The target was 7,8-dihydroneopterin aldolase from Alteromonadaceae: MDQVFLQNLNVKTYIGVFAWEQRIQQELILDIKIDWPNHLSAKNDDLTLALDYSQVADLVLIFCENNQFELIETLAESLCELLRAQFSFSAIELKITKPGAIPEAEVGISISRKYA

The starting nanobody, numbered sequentially rather than by an antibody scheme, was: EVQLVESGGGLVQAGGSLRLSCAASGFTSNFLFMGWYRQAPGKQRVVVASIIRGGNTRYSNSVKGRFTISRDNAKNTVYLQMNSLKPEDTAVYYCAKLQVRRGGGGDELYWYWGQGTQVTVSS

Predicted complex (target, then binder):
Amino acid sequence: MDQVFLQNLNVKTYIGVFAWEQRIQQELILDIKIDWPNHLSAKNDDLTLALDYSQVADLVLIFCENNQFELIETLAESLCELLRAQFSFSAIELKITKPGAIPEAEVGISISRKYA
Amino acid sequence: EVQLVESGGGLVQAGGSLRLSCAASGFTSNFLFMGWYRQAPGKQRVVVASIIRGGNTRYSNSVKGRFTISRDNAKNTVYLQMNSLKPEDTAVYYCAKLQVRRGGGGDELYWYWGQGTQVTVSS
Repeated sequence: MDQVFLQNLNVKTYIGVFAWEQRIQQELILDIKIDWPNHLSAKNDDLTLALDYSQVADLVLIFCENNQFELIETLAESLCELLRAQFSFSAIELKITKPGAIPEAEVGISISRKYA
Repeated sequence: EVQLVESGGGLVQAGGSLRLSCAASGFTSNFLFMGWYRQAPGKQRVVVASIIRGGNTRYSNSVKGRFTISRDNAKNTVYLQMNSLKPEDTAVYYCAKLQVRRGGGGDELYWYWGQGTQVTVSS
């Protein structure tokens, strides 16, 4: 299946279980891959059939700006649900990286969801 | 002109219940997210309950099992039923909506806040 992707999307949100984490926005890095039938929009250069990746980015940013989470798992699930409510895609892969969580490693989660 | 108006706040004894309402004007069926937030004195505003288009709901751990978010599409109103209230639930409660509207250059995103309603829970 063809995909549209956003790579290295920088997002600021309140994330974590500690009180200081809920007082200071932290940077997260998102990698998003969305299954989309790109051949359909390409057939007649039809923008109305294309996935609007700018709106995908804007939706992610505005949601994170206005919300707080303890677990990055909850943030990831919420973002997938939100994006699926706006766009009729069949599958999404979302990776969230929390830079600097461990000095020795990149740490994060990756989830995949498929829809009927 | 889009307005969100919260109501139903007030003073209540611990263990009591309140039902908050958020009435909206000018909204269309293109909303994506509706939520209740609260802000205690000196604290940051935080989400306590939310609903995404399609009916999925989420609750913060501090209110899970005690609060219920619901929606009446015919009245364009969102409710927060708050049971088993505790003094730590004392806050200004705000409702918010994320709406998608068609603009001249494509779909546009709008985030709206109400003015808030005070809830005070005495021990």

None of these binders was made or tested, so all structures and binding effects are computed predictions.

## Trial 1: R53L

Predicted affinity for the target was reduced after R53L. In the starting design, Arg53 of CDR2 hydrogen-bonded to the target's Gln86 and to the backbone of its Ala85. Leucine, which has no side-chain donor, only grazed Ala85. Elsewhere, binder Leu98 gained packing against target Leu82, while binder Val47 lost its backbone hydrogen bond to target Gln68. A greasy side chain may have been poorly suited to this partly polar spot, though the contacts did not single out a cause. The starting design remained the incumbent.

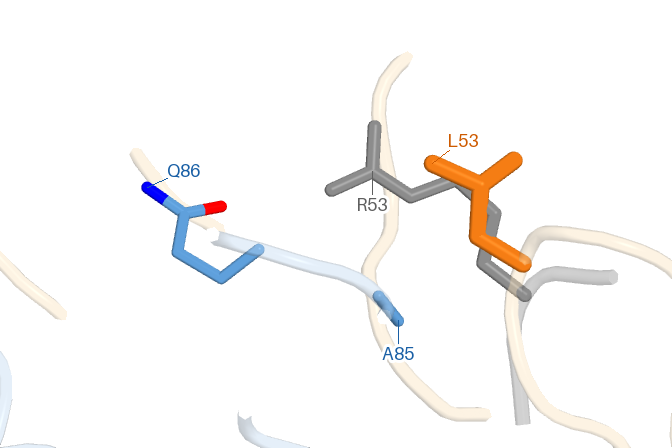
R53L beside target Ala85 and Gln86, with the old side chain in gray, the new one in orange and the target's residues in blue. Here and below, any dashes link polar atoms that lie close in one sampled model; the description keeps to bonds found in a majority of the models.

## Trial 2: D107E

When D107E was introduced into the incumbent, modelled binding declined. Asp107 in CDR3 had made only glancing contact with target Gln55 and Gln86. Glutamate, longer by a methylene, formed a hydrogen bond to Gln86, but binder Val100 stopped packing against that same residue. The new bond probably did not repay the lost packing, and aspartate stayed.

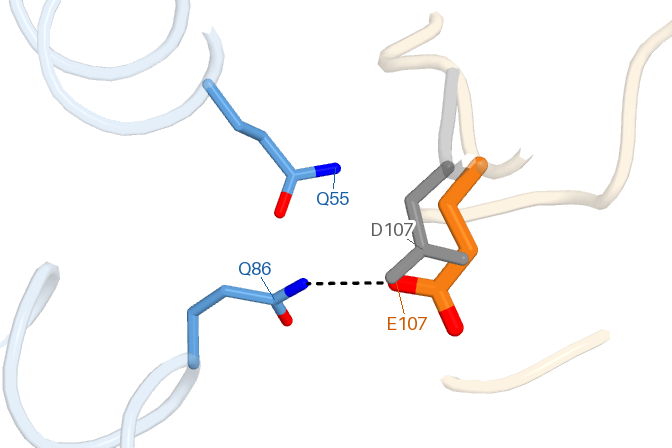
D107E with target Gln55 and Gln86.

## Trial 3: L109I

The binder was altered by L109I, and its predicted grip on the target tightened. Leu109 in CDR3 had rested against Asp58 and Leu59 on a target helix. Isoleucine kept those contacts and added Gln55 and Ile62, which lie to either side along that helix. The two side chains are the same size, so the likely advantage was shape: branching nearer the backbone seemed to fit this surface better. The L109I design became the incumbent.

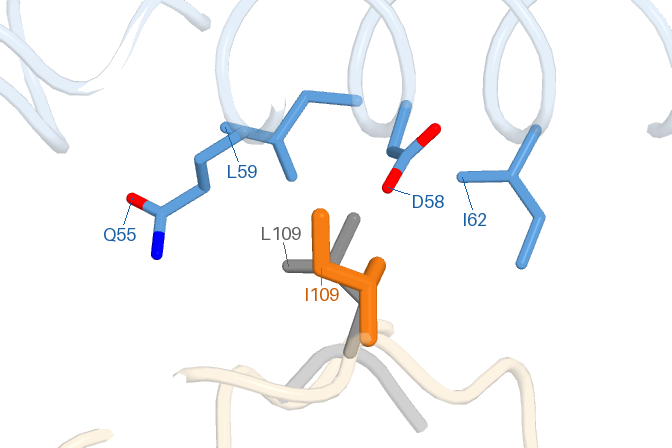
L109I with target Gln55, Asp58, Leu59 and Ile62.

## Trial 4: I109P

With I109P, computed binding went down. Proline still lay against target Asp58, Leu59 and Ile62 but no longer reached Gln55. Hydrogen bonds from binder Asp107 to target Gln55 and from binder Gln44 to the backbone of target Gln22 also disappeared, although binder Arg53 gained packing against target Ala85. Proline restricts the backbone and may have kept this stretch of CDR3 from settling along the helix. Ile109 was retained.

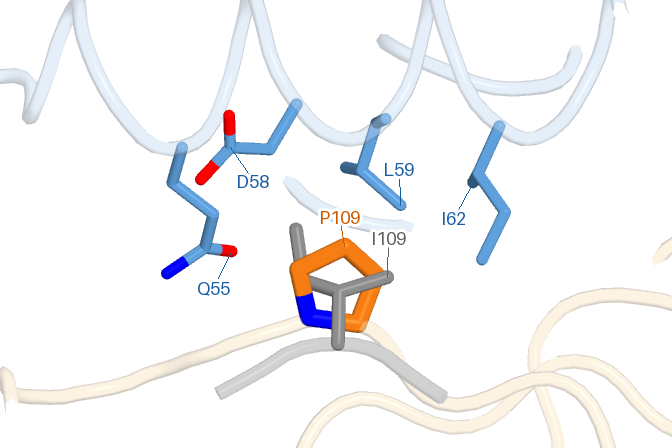
I109P with target Gln55, Asp58, Leu59 and Ile62.

## Trial 5: F33L

Against the incumbent, F33L was predicted to bind more weakly. Phe33 in CDR1 sat against the target's Phe63, and leucine kept the same partner. The difference presumably lay in the quality of the contact, since an aromatic ring offers another ring a broader surface than leucine does. The change was dropped.

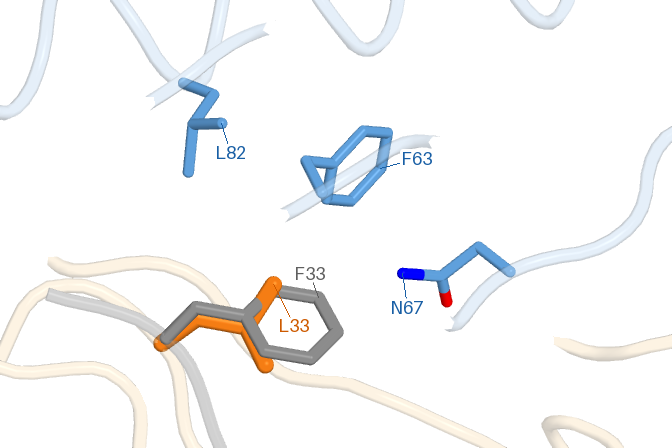
F33L with target Phe63, Asn67 and Leu82.

## Trial 6: L32F

The predicted binding outcome for L32F, compared with the incumbent, was a large loss. Leu32 in CDR1 had nestled among target Leu59, Leu82, Ala85 and Gln86, where two helices come together. With phenylalanine, the binder could not be placed reliably on the target, so there were no new contacts to interpret. A reasonable guess is that the site fitted leucine closely and could not accept a larger, rigid ring. Leu32 stayed.

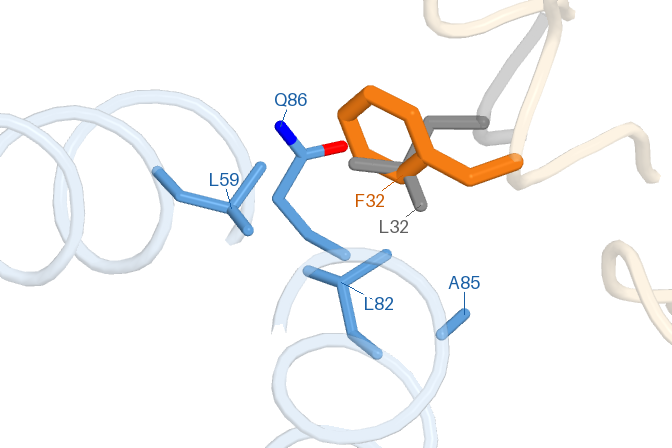
L32F with target Leu59, Leu82, Ala85 and Gln86.

## Trial 7: R58N

Modelled affinity after R58N was sharply reduced. Arg58 in CDR2 had made a hydrogen bond to target Ser78 and a salt bridge with target Glu81. The shorter, neutral asparagine merely brushed the target's Thr74 and Ser78. Binder Asn56 picked up some packing against Glu81, but this apparently could not replace arginine's reach and positive charge. The incumbent stood.

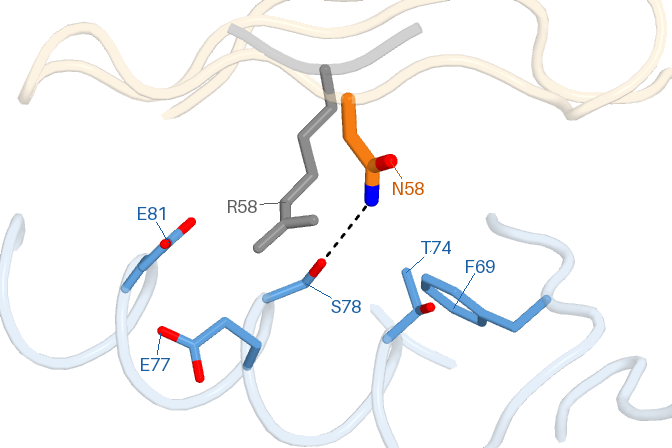
R58N with target Phe69, Thr74, Glu77, Ser78 and Glu81.

## Trial 8: L98M

When L98M was introduced, predicted binding fell far below the incumbent's. Leu98 in CDR3 had made hydrophobic contact with target Leu59 and Leu82, which binder Leu32 also touched. The methionine variant had no dependable bound arrangement. Because methionine is also hydrophobic, the result suggested that leucine's compact, branched shape mattered, and that a longer, more flexible chain could not stand in for it. Leucine was kept.

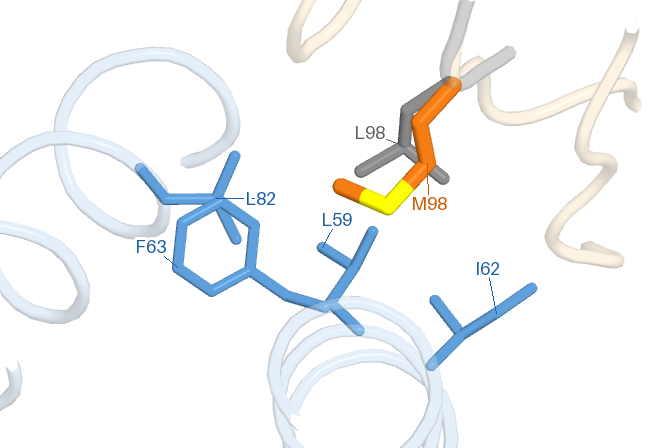
L98M, laid onto the earlier design's pose, with target Leu59, Ile62, Phe63 and Leu82.

## Trial 9: W111R

The binder was altered by W111R, and its computed hold on the target loosened greatly. Trp111 in CDR3 had lain against target Ile62 and Asn66. With arginine there, the binder's position on the target became uncertain. Replacing a broad indole with a flexible, charged side chain probably removed useful cover from the nonpolar Ile62. The change was not carried forward.

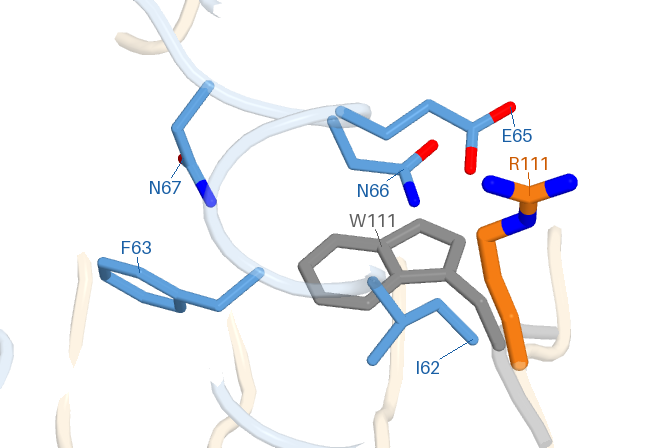
W111R, laid onto the earlier design's pose, with target Ile62, Phe63, Glu65, Asn66 and Asn67.

## Trial 10: R58H

With R58H, expected binding went down. Histidine at this CDR2 position made no persistent contact with the target, giving up arginine's bonds to target Ser78 and Glu81. Elsewhere, binder Gln44 gained a hydrogen bond to the backbone of target Arg23, and binder Asn56 leaned on Glu81. The penalty was smaller than for asparagine, but the likely cause was similar, as histidine is shorter than arginine and mostly uncharged at neutral pH. Arg58 remained.

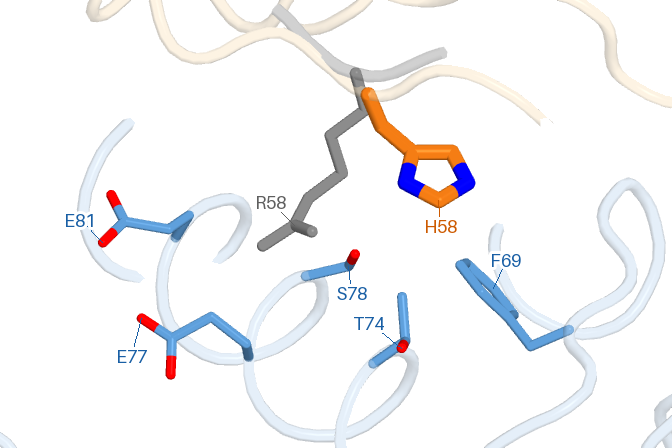
R58H with target Phe69, Thr74, Glu77, Ser78 and Glu81.

## Trial 11: L32G

Set against the incumbent, L32G was predicted to be much weaker. Glycine removed the CDR1 side chain that had filled the space among target Leu59, Leu82, Ala85 and Gln86, and no trustworthy complex emerged. An empty site and a more flexible loop could both have contributed. Together with L32F, this pointed to a need for a hydrophobic side chain of about leucine's size, and leucine was kept.

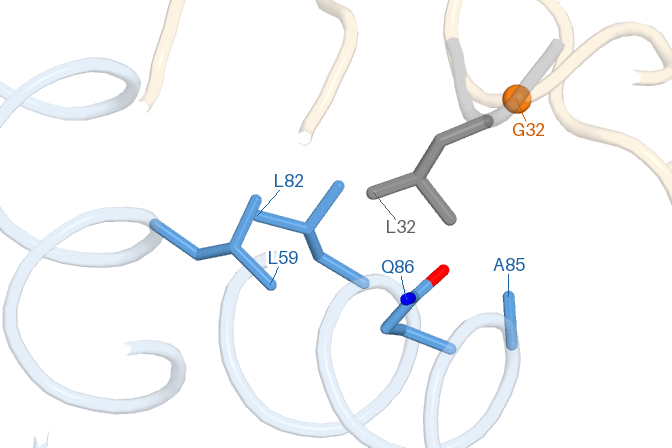
L32G, laid onto the earlier design's pose, with target Leu59, Leu82, Ala85 and Gln86.

## Trial 12: R58Y

The modelled binding outcome for R58Y, relative to the incumbent, was a heavy loss. The binder moved on the target, and its Tyr58 lay against target Leu59 instead of engaging Ser78 and Glu81 as arginine had. Binder Gln44 lost its hydrogen bond to the backbone of target Gln22, and binder Arg53 lost its bond to target Gln86. Arginine's polar contacts may therefore have helped orient the whole binder. The incumbent was unchanged.

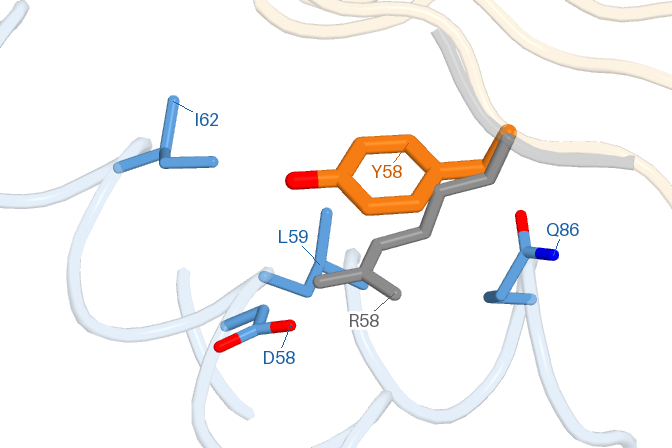
R58Y, with the old binder laid onto the new pose, beside target Asp58, Leu59, Ile62 and Gln86.

## Trial 13: Y110I

Predicted affinity after Y110I was greatly reduced. Tyr110 in CDR3 had only skimmed target Ile62, and isoleucine made no lasting contact, so direct contacts did not explain a loss this large. The tyrosine might have supported the loop shape that presented its neighbours, binder Ile109 and Trp111, to the target. It was retained.

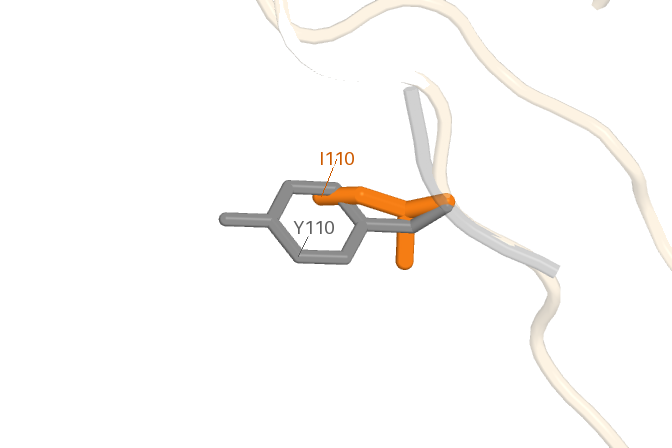
Y110I, with the old binder laid onto the new pose and no target residue near enough to be drawn.

## Trial 14: N56H

When N56H was put into the incumbent, computed binding declined. Asn56 in CDR2 had been in marginal contact with target Glu81, and histidine found no consistent partner. So small a difference explained little, although the bulkier ring may have been awkward near the salt bridge made by binder Arg58. Asparagine stayed.

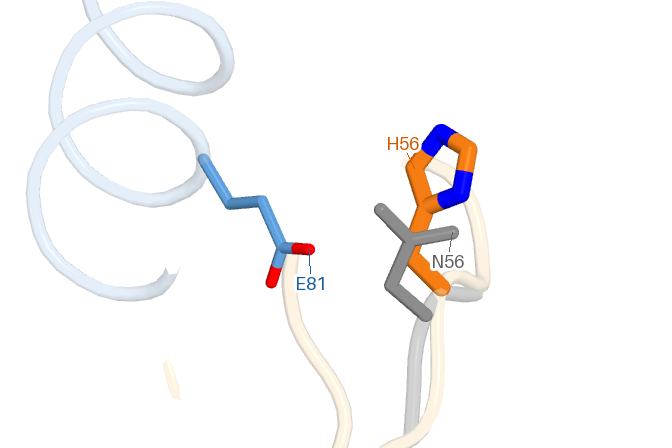
N56H with target Glu81.

## Trial 15: R53S

The binder was altered by R53S, and its predicted grip tightened. Serine gave up the hydrogen bonds that this CDR2 arginine had made to target Gln86 and the Ala85 backbone, keeping just a light touch on Ala85, so the contacts did not account for the gain. Leucine had lost the same bonds and fared worse, albeit before L109I was in place. One reading is that arginine's bonds barely paid for immobilizing its long side chain, and that a small polar residue suited the spot better than a larger hydrophobic one. The design carrying L109I and R53S became the incumbent.

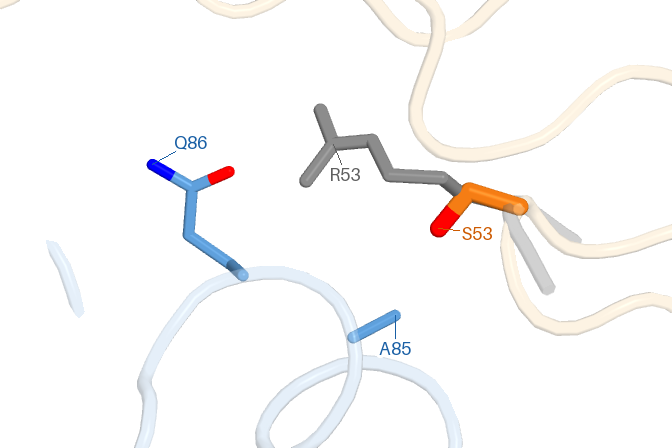
R53S with target Ala85 and Gln86.

## Trial 16: N56K

With N56K, modelled binding went down steeply. Where Asn56 of CDR2 had hardly reached target Glu81, lysine pressed against it and formed a salt bridge. However, binder Tyr37 lost its packing against target Asn67, and binder Leu98 lost contact with target Ile62. Glu81 already had a partner in binder Arg58, so another positive charge may have added little while disturbing the fit elsewhere. The change was discarded.

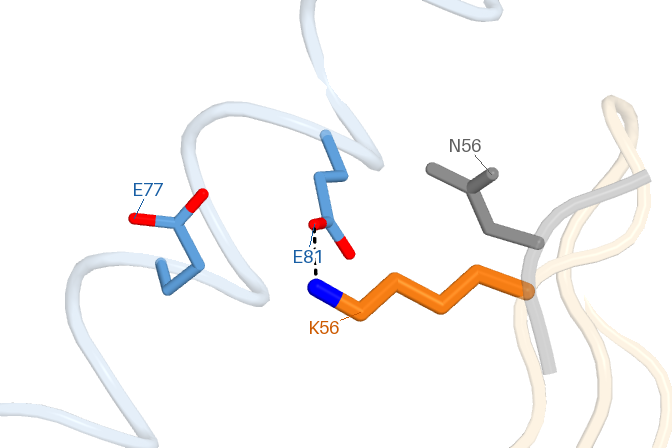
N56K with target Glu77 and Glu81.

## The final design and what the target favored

The best design overall came from trial 15 and carried L109I and R53S: EVQLVESGGGLVQAGGSLRLSCAASGFTSNFLFMGWYRQAPGKQRVVVASIISGGNTRYSNSVKGRFTISRDNAKNTVYLQMNSLKPEDTAVYYCAKLQVRRGGGGDEIYWYWGQGTQVTVSS

It was predicted to bind far better than the starting nanobody, with moderate confidence in the modelled interface.

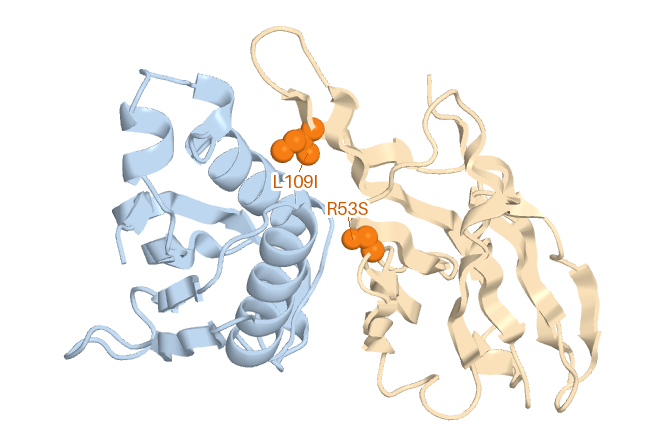
The whole final complex, with the target in pale blue, the binder in pale orange and the side chains that differ from the start as orange spheres.

The predictions favored closely fitted hydrophobic side chains over the target's helical patch of Leu59, Ile62, Phe63 and Leu82. On the binder, that meant leucine at 32 and 98, phenylalanine at 33, isoleucine at 109 and tryptophan at 111. Beside that patch, target Ser78 and Glu81 were best served by the long, positive Arg58, which outperformed asparagine, histidine and tyrosine. The binder's framework residues Tyr37, Gln44, Arg45 and Val47 added hydrogen bonds, but they were never varied, so their importance remained unknown.

At the margins of the interface, the predictions preferred a small polar serine at binder position 53, and keeping Asn56, Asp107 and Tyr110, even though the tyrosine scarcely met the target. They argued against resizing or reshaping the binder's central leucines, placing proline at 109 or arginine at 111, and adding a hydrogen bond or salt bridge at the expense of existing packing.